# Tuning a helical minibinder against CheW

The starting design is a small helical protein set against the chemotaxis protein CheW from an unclassified Armatimonadota bacterium. All structures here are models, so read every effect on binding as a prediction, not a measurement.

Target sequence: MTEVATTTDELQLVVFRLADEEFAVEVGQVQEIVEMLAITRLPRAPHFIKGIINLRGKILPVIDLRERLGLPEQCTEAQRIVITRLEDQSVGMIVDAVTEVLRIPQATIEPPPQMVSDVSGAYLRGIGRLDGRLLILMDLTKVLSTEDAEALVAQPGGSESSNNDGG

Starting binder: SGEEIRALNKFIQEPKVLGKLAKIVLDNVDVFYERKDEVFQEAKKVVEEEKGEKLSDEQFEFLKTYVKMIYIPLKRPKDDQ

Here is the predicted structure of the unmutated complex.
């Protein structure tokens, strides 16, 4: 039965930290990881949207993932922005550190608590076990509610009408 | 090991056990990280009582992470304040 489609038997993960917790997402959800860039605040944006960044001429919205998940604040200089795609929109997600890229067998992933697999916690995929470490696996595409995703699409990064004529 | 953890996960997913864990987390949701070690010990006691046996160190570490996964969706954004 084993198809030699090895990618279906293993997940390749980007490991990052939020507060004192290790999280992971599939590499395919990550377009790139960049150092912190200057963030321009948007006064009418929802609270979790920190603002916009200019990534090599492209304007995209940035959210604070730690704040979105209700995790305690940490002072760190290792913050990074993980760029991911929500539908047709690139979005930056601030994390406290990006530590490594690794592979785990899918068989080592334990399902999440059933109460968190409904609408309020669907973005939590389970617990990965690796070398004595436990990683909380996430689906970044589900971390925002429908309302949040709509507000995000309305940001300048989701519009070609954000003219570049002297800003 | 892996089979041991998988069996533990199935056990703690039982509604009676999961409900008790959720209550411990809810009772401490606003101070969860301040009282993290105490919450983990309460969770450990509940699972050991329901299971009728002690947890290994590996099982306890898994339970701690499991409890954190209950906490995360229960914590509300600061905007409610």
């Amino acid at each position: 039965m084993t198809e030699v489609a090895t990618t279906t038997d293993e997940l390749q993960l980007v490991v990052f930290r939020l507060a004192d917790e290790e999280f992971a997402v599939e590499v395919g959800q990550v377009q790139e990881i960049v150092e912190m860039l200057a963030i321009t605040r948007l006064p009418r944006a929802p609270h979790f949207i920190k603002g916009i960044i200019n990534l090599r001429g492209k304007i995209l919205p940035v959210i604070d993932l730690r704040e979105r998940l209700g995790l305690p604040e940490q002072c760190t200089e290792a913050q990074r922005i993980v760029i991911t795609r929500l539908e047709d929109q690139s979005v930056g997600m601030i994390v406290d550190a990006v530590t490594e890229v690794l592979r785990i067998p899918q068989a080592t992933i334990e399902p999440p608590p059933q109460m968190v697999s409904d609408v309020s916690g669907a973005y939590l995929r389970g617990i990965g076990r690796l070398d004595g470490r436990l990683l909380i696996l996430m689906d970044l595409t589900k971390v925002l509610s429908t309302e949040d995703a709509e507000a995000l699409v309305a940001q300048p990064g989701g519009s070609e009408s954000s003219n570049n004529d002297g800003g | 090991s892996g089979e041991e953890i998988r069996a533990l996960n199935k056990f703690i997913q039982e509604p009676k056990v999961l409900g008790k864990l959720a209550k411990i987390v809810l009772d401490n949701v606003d101070v969860f990280y301040e009282r993290k070690d105490e919450v983990f010990q309460e969770a450990k006691k509940v699972v050991e009582e329901e299971k009728g046996e002690k947890l290994s160190d590996e099982q306890f570490e898994f339970l701690k992470t499991y409890v954190k996964m209950i906490y995360i969706p229960l914590k509300r954004p600061k905007d409610d304040q």

Binder helix 4 lies across a largely nonpolar patch that includes target F23, L124, I127, L134 and I136. Helix 1 follows the target loop from A107 to P113, making hydrogen bonds and a salt bridge. Helix 2 touches target M115, and helix 3 meets target L71 and P72.

All mutations are in the binder. Each mutant is built from and compared with the incumbent, the best design so far.

## P73Y

Binder P73, in helix 4, rests against target V116 and L124. With tyrosine here, the mutant is predicted to bind far better and becomes the incumbent. Y73 packs against target M115, V116 and V119. Its large ring probably covers nonpolar surface beyond proline's reach, and restoring a backbone NH may also steady the helix.

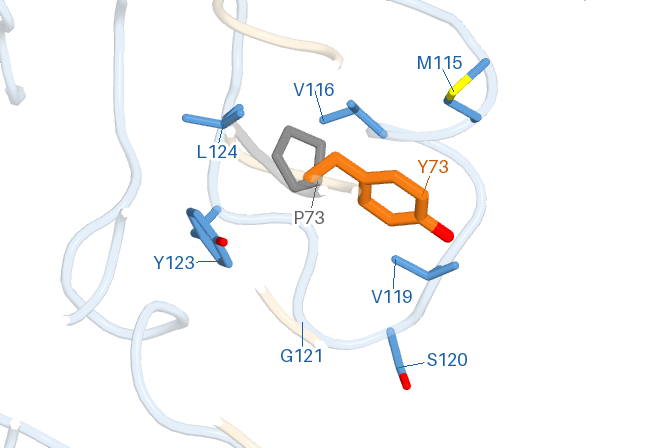
P73Y near target M115, V116, V119 and L124, with the old side chain gray, the new one orange and target residues blue. The close-ups each come from a single predicted structure, whose polar contacts are dashed; the text goes by what most predictions agree on, which may be fewer bonds.

## R76M

One turn along, binder R76 only grazes target R68 and Y123. The methionine mutant ranks higher and is carried forward. M76 settles against target R68, L69, Y123 and V143, while binder Q13 gains contact with target Q114. A flexible, uncharged side chain plausibly suits these mostly nonpolar neighbors and avoids placing a positive charge beside target R68.

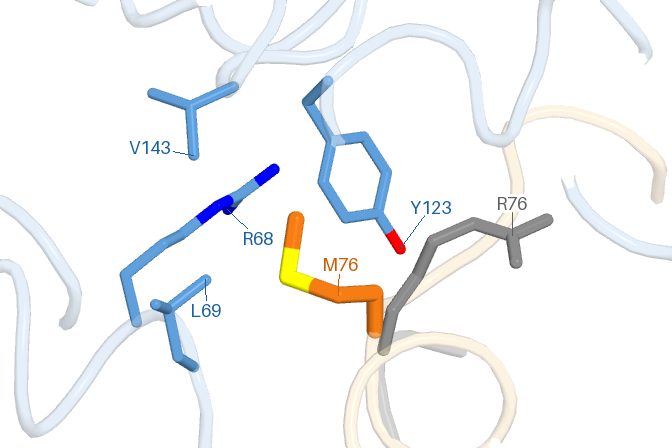
R76M with target R68, L69, Y123 and V143.

## G2Q, F62Y and P77E

Binder G2, in helix 1, scarcely reaches target E110 and R129. In helix 4, F62 packs against target E110 and I127, and P77 against target R68.

The calculation favors this mutant, and all three mutations join the incumbent. Q2 hydrogen-bonds to target E110 and R129, Y62 adds target L134 to the ring's contacts, and E77 hydrogen-bonds to target S120. Binder D80 also gains a salt bridge to target R68. Any of these could contribute, so no single mutation earns the credit.

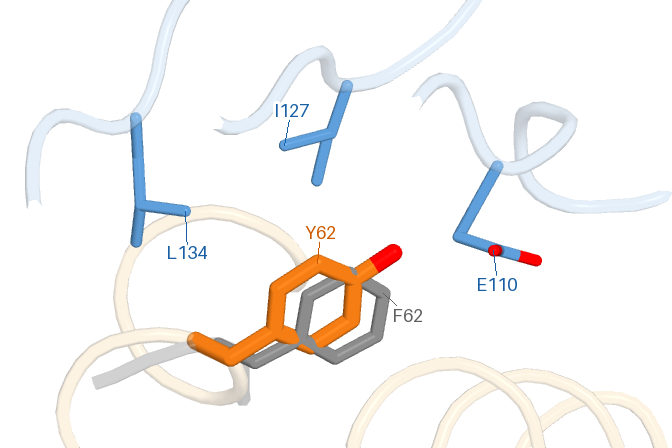
F62Y with target E110, I127 and L134.

## Q13Y, Y62N and E77K

Binder Q13, in helix 1, hydrogen-bonds to the backbone of target P112 and Q114. Y62 covers target E110, I127 and L134, and E77 bonds to target S120.

This combination is expected to be a much weaker binder and is dropped. Y13 lies along target P111 to P113, but N62 hardly touches the target, K77 finds no steady partner, and binder Q2 loses its hydrogen bonds. Exchanging a packed ring for a small polar group at 62 is a plausible cause, though it is not isolated.

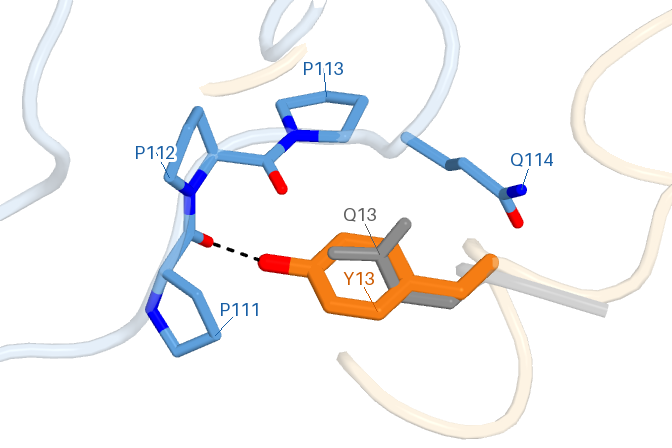
Q13Y with target P111, P112, P113 and Q114.

## N9F, Q13E and Y62I

In helix 1, binder N9 touches target E110 and bonds to the backbone of target P111, while Q13 bonds farther along that backbone. Y62 spans target E110, I127 and L134.

The mutant ranks far lower, leaving the incumbent in place. F9 reaches target I127 but gives up the backbone bond, E13 keeps only the bond to target Q114, and I62 touches just target L134. Binder Y66 and I72 also lose some packing. Isoleucine may be the wrong shape to replace the ring, although the helix 1 mutations could share the blame.

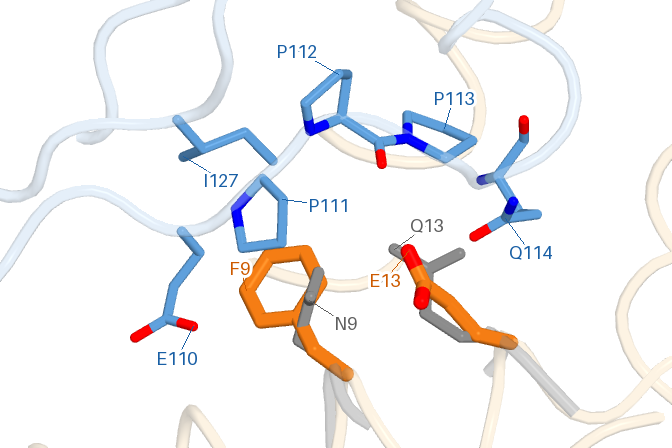
Q13E and N9F with target E110 through Q114 and I127.

## M69R

Binder M69, midway along helix 4, nestles among target P112, P113, L124, G126, I127 and I136. Arginine here is computed to be strongly unfavorable and is rejected. R69 keeps part of that packing but loses target P113 and G126, and contacts from binder Q2 and Y66 also fall away. The likely cost is burying a charge in a nonpolar pocket with no acidic partner.

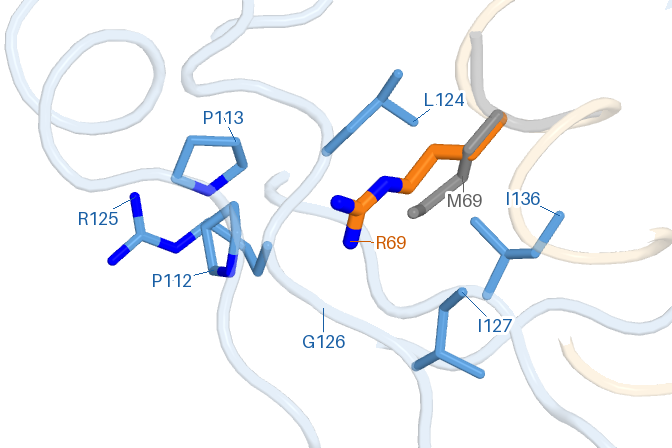
M69R with target P112, P113, L124, G126, I127 and I136.

## K68M

The neighboring binder residue, K68, packs against target E21 and forms a salt bridge with it. The methionine mutant ranks about the same, so lysine stays. M68 preserves the packing without the charge, suggesting that the ion pair gains little over the interactions its partners could make with water.

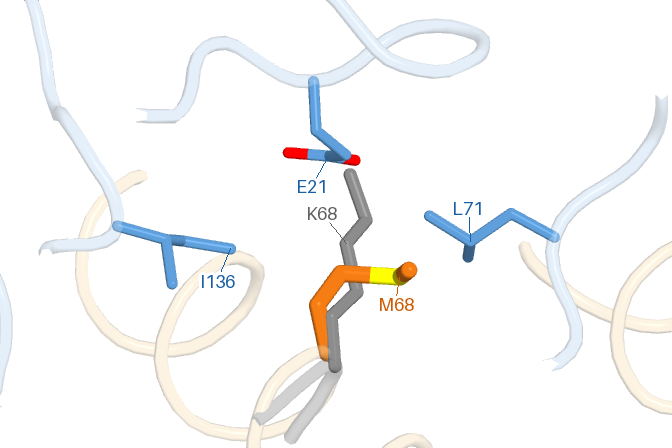
K68M with target E21, L71 and I136.

## Q13M

Binder Q13 touches target Q114 and bonds to the backbone there and at target P112. With methionine, predicted binding is essentially unchanged, and Q13 remains. M13 packs against target P111 and Q114 without those bonds. They appear dispensable, or the new packing offsets their loss.

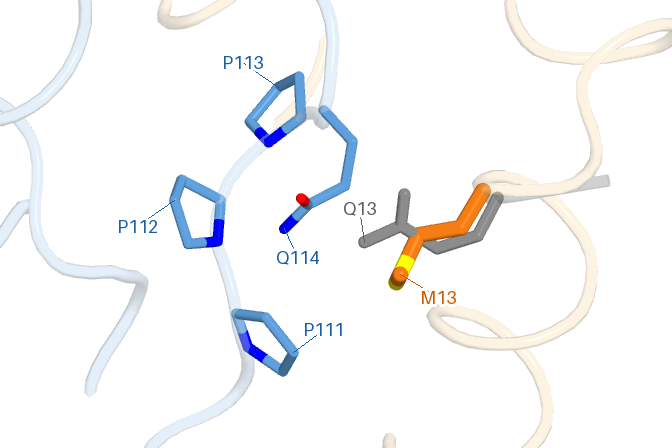
Q13M with target P111, P112, P113 and Q114.

## S1G, Q2D and N9S

Binder S1, at the chain's tip, brushes target R129. Q2 bonds to target E110 and R129, and N9 to the backbone of target P111.

The calculation has no clear preference, and the incumbent stands. G1 remains peripheral, D2 forms a salt bridge with target R129, and S9 hydrogen-bonds to target E110. One set of polar contacts seems able to replace another here.

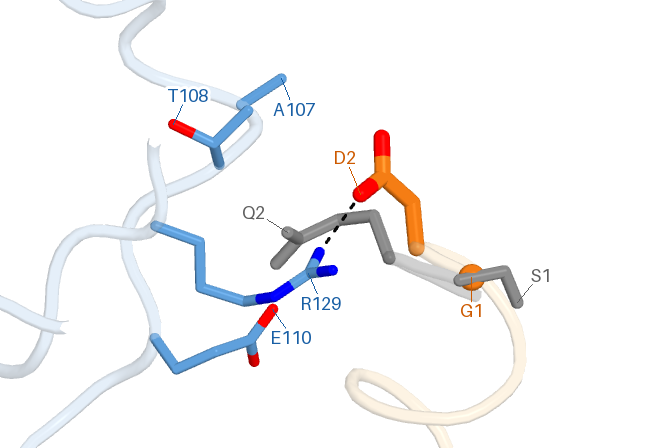
Q2D and S1G with target A107, T108, E110 and R129.

## M76P

In the incumbent, binder M76 lies against target R68, L69 and Y123. The proline mutant is predicted to bind far worse and is discarded. P76 has no lasting target contact, binder Y73 slips off target V116, and binder D80 loses its salt bridge. Binder K75 also comes close to the like-charged target R68. Proline probably both removes useful packing and distorts this end of the helix.

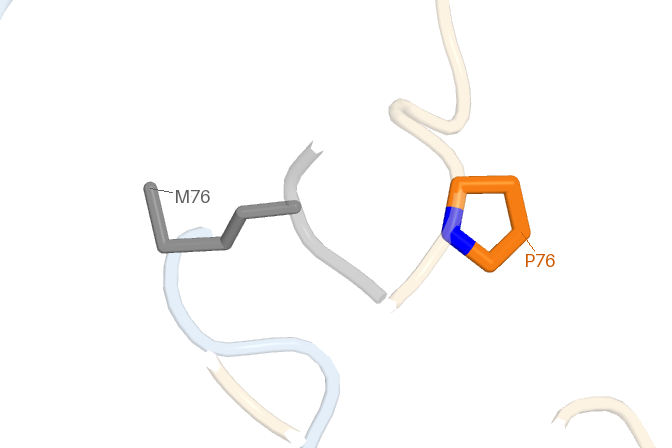
M76P with the old binder laid onto the new pose, where no target residue is close enough to be drawn.

## K36R

Binder K36, in helix 3, forms a salt bridge with target D20. Arginine leaves the ranking much as it was and is not adopted. R36 makes the same bridge, as is reasonable for another long, positive side chain.

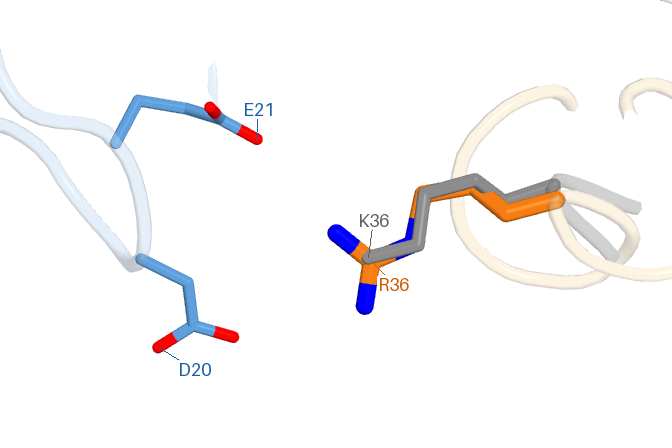
K36R with target D20 and E21.

## Q2G, A22T and V29L

Binder Q2 touches target T108 and bonds to target E110 and R129. A22, in helix 2, meets target M115, while V29, in a loop, has no steady target contact.

Together the mutations are computed to be roughly neutral, and none is kept. G2 gives up the hydrogen bonds, T22 still meets target M115, and L29 makes no stable contact either. Unless the other mutations compensate, the bonds from Q2 contribute little.

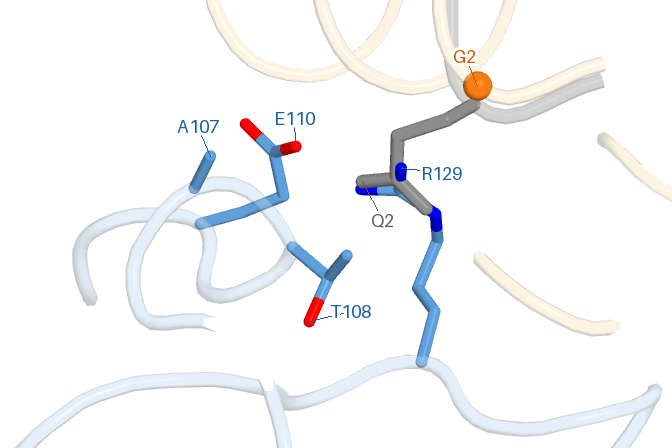
Q2G with target A107, T108, E110 and R129.

## I5V, K36A and E77D

Binder I5, in helix 1, leans on target R129, K36 pairs with target D20, and E77 bonds to target S120. This mutant ranks alongside the incumbent without replacing it. V5 retains its contact, whereas A36 and D77 lose theirs, suggesting that neither polar link is essential.

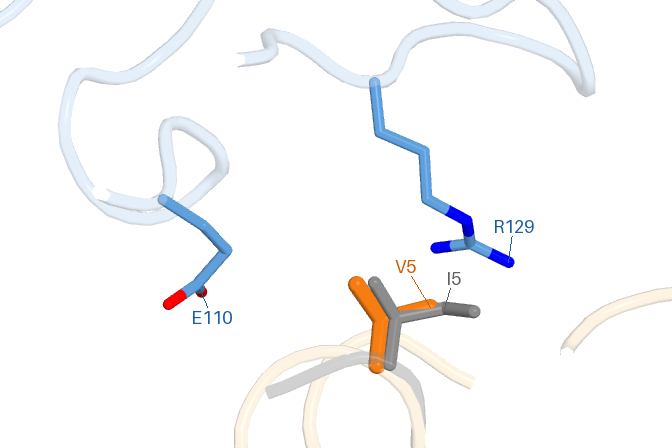
I5V with target E110 and R129.

## S1P

Binder S1 makes only glancing contact with target R129. Proline is expected to bind about as well, and serine is retained. P1 is just as peripheral, which probably explains the tolerance. Farther away, binder Y73 trades target V116 for S120, a shift the local contacts do not explain.

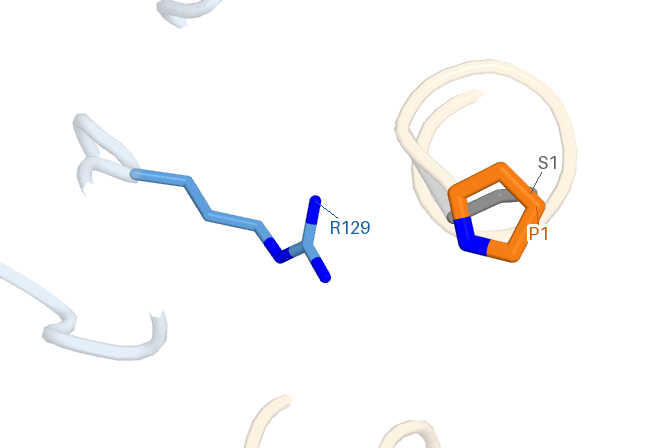
S1P with target R129.

## K36R, Y62A and I70A

Binder K36 pairs with target D20. In helix 4, Y62 covers target E110, I127 and L134, and I70 rests on target P113.

The calculation strongly disfavors this mutant, so it is set aside. R36 switches to target E21, A62 only skims target L134, and A70 touches target M115 instead of P113. Because K36R alone is neutral, the lost bulk at 62, 70 or both is the likelier cause.

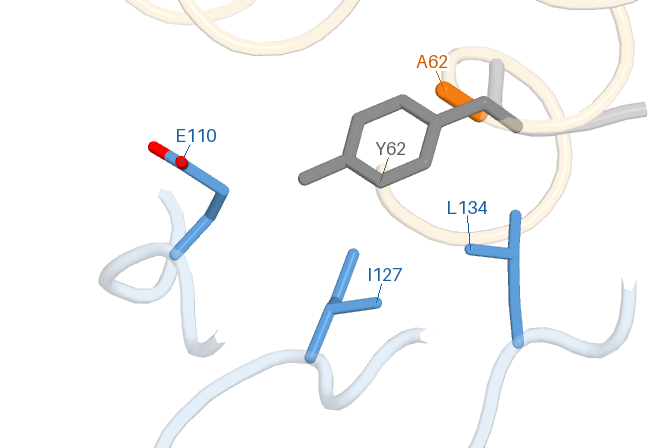
Y62A with target E110, I127 and L134.

## N9R

Binder N9 contacts target E110 and bonds to the backbone of target P111. The arginine mutant shows no clear change in rank, and the incumbent holds. R9 packs against both residues and forms a salt bridge with target E110, perhaps merely compensating for the lost backbone bond.

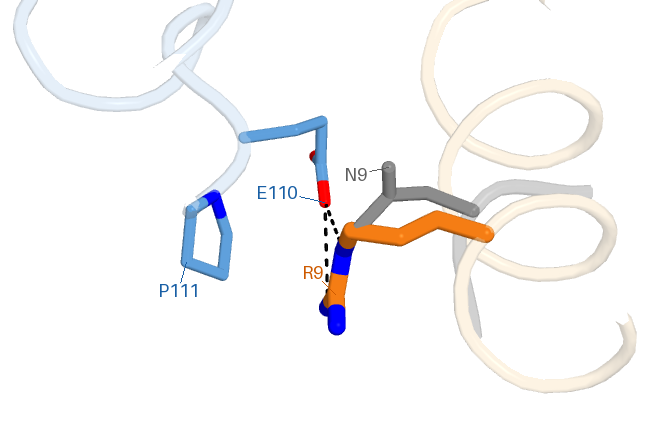
N9R with target E110 and P111.

## The final design

The best design overall carries G2Q, F62Y, P73Y, R76M and P77E. It ranks far higher than the start, and its interface is predicted with confidence.

Final binder: SQEEIRALNKFIQEPKVLGKLAKIVLDNVDVFYERKDEVFQEAKKVVEEEKGEKLSDEQFEYLKTYVKMIYIYLKMEKDDQ

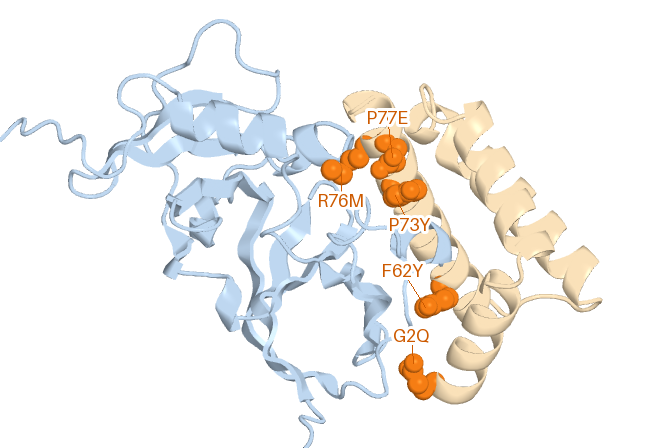
The final complex, with the target pale blue, the binder pale orange and side chains that differ from the start as orange spheres.

## What CheW wants from a binder

The predictions favor substantial, uncharged side chains along binder helix 4. Methionine suits position 69, in the pocket around target P112, L124, I127 and I136. Tyrosine suits 73, against target M115 and V116, and methionine suits 76, beside target L69 and Y123. An aromatic ring appears preferable at 62: every mutant lacking it ranks far lower, though each carries other mutations too. Binder T65, Y66, I70 and I72 complete this face, but their individual contributions are untested.

The polar edges are more forgiving. Binder positions 1, 2, 5, 9, 13, 36, 68 and 77 each accept an alternative with little predicted effect, and salt bridges can be gained or lost there without a clear change in rank.

The calculations argue against burying arginine at binder position 69, placing proline at 73 or 76, and trimming the large side chains of helix 4. Above all, they favor covering the target's nonpolar patch with a regular, closely packed helix.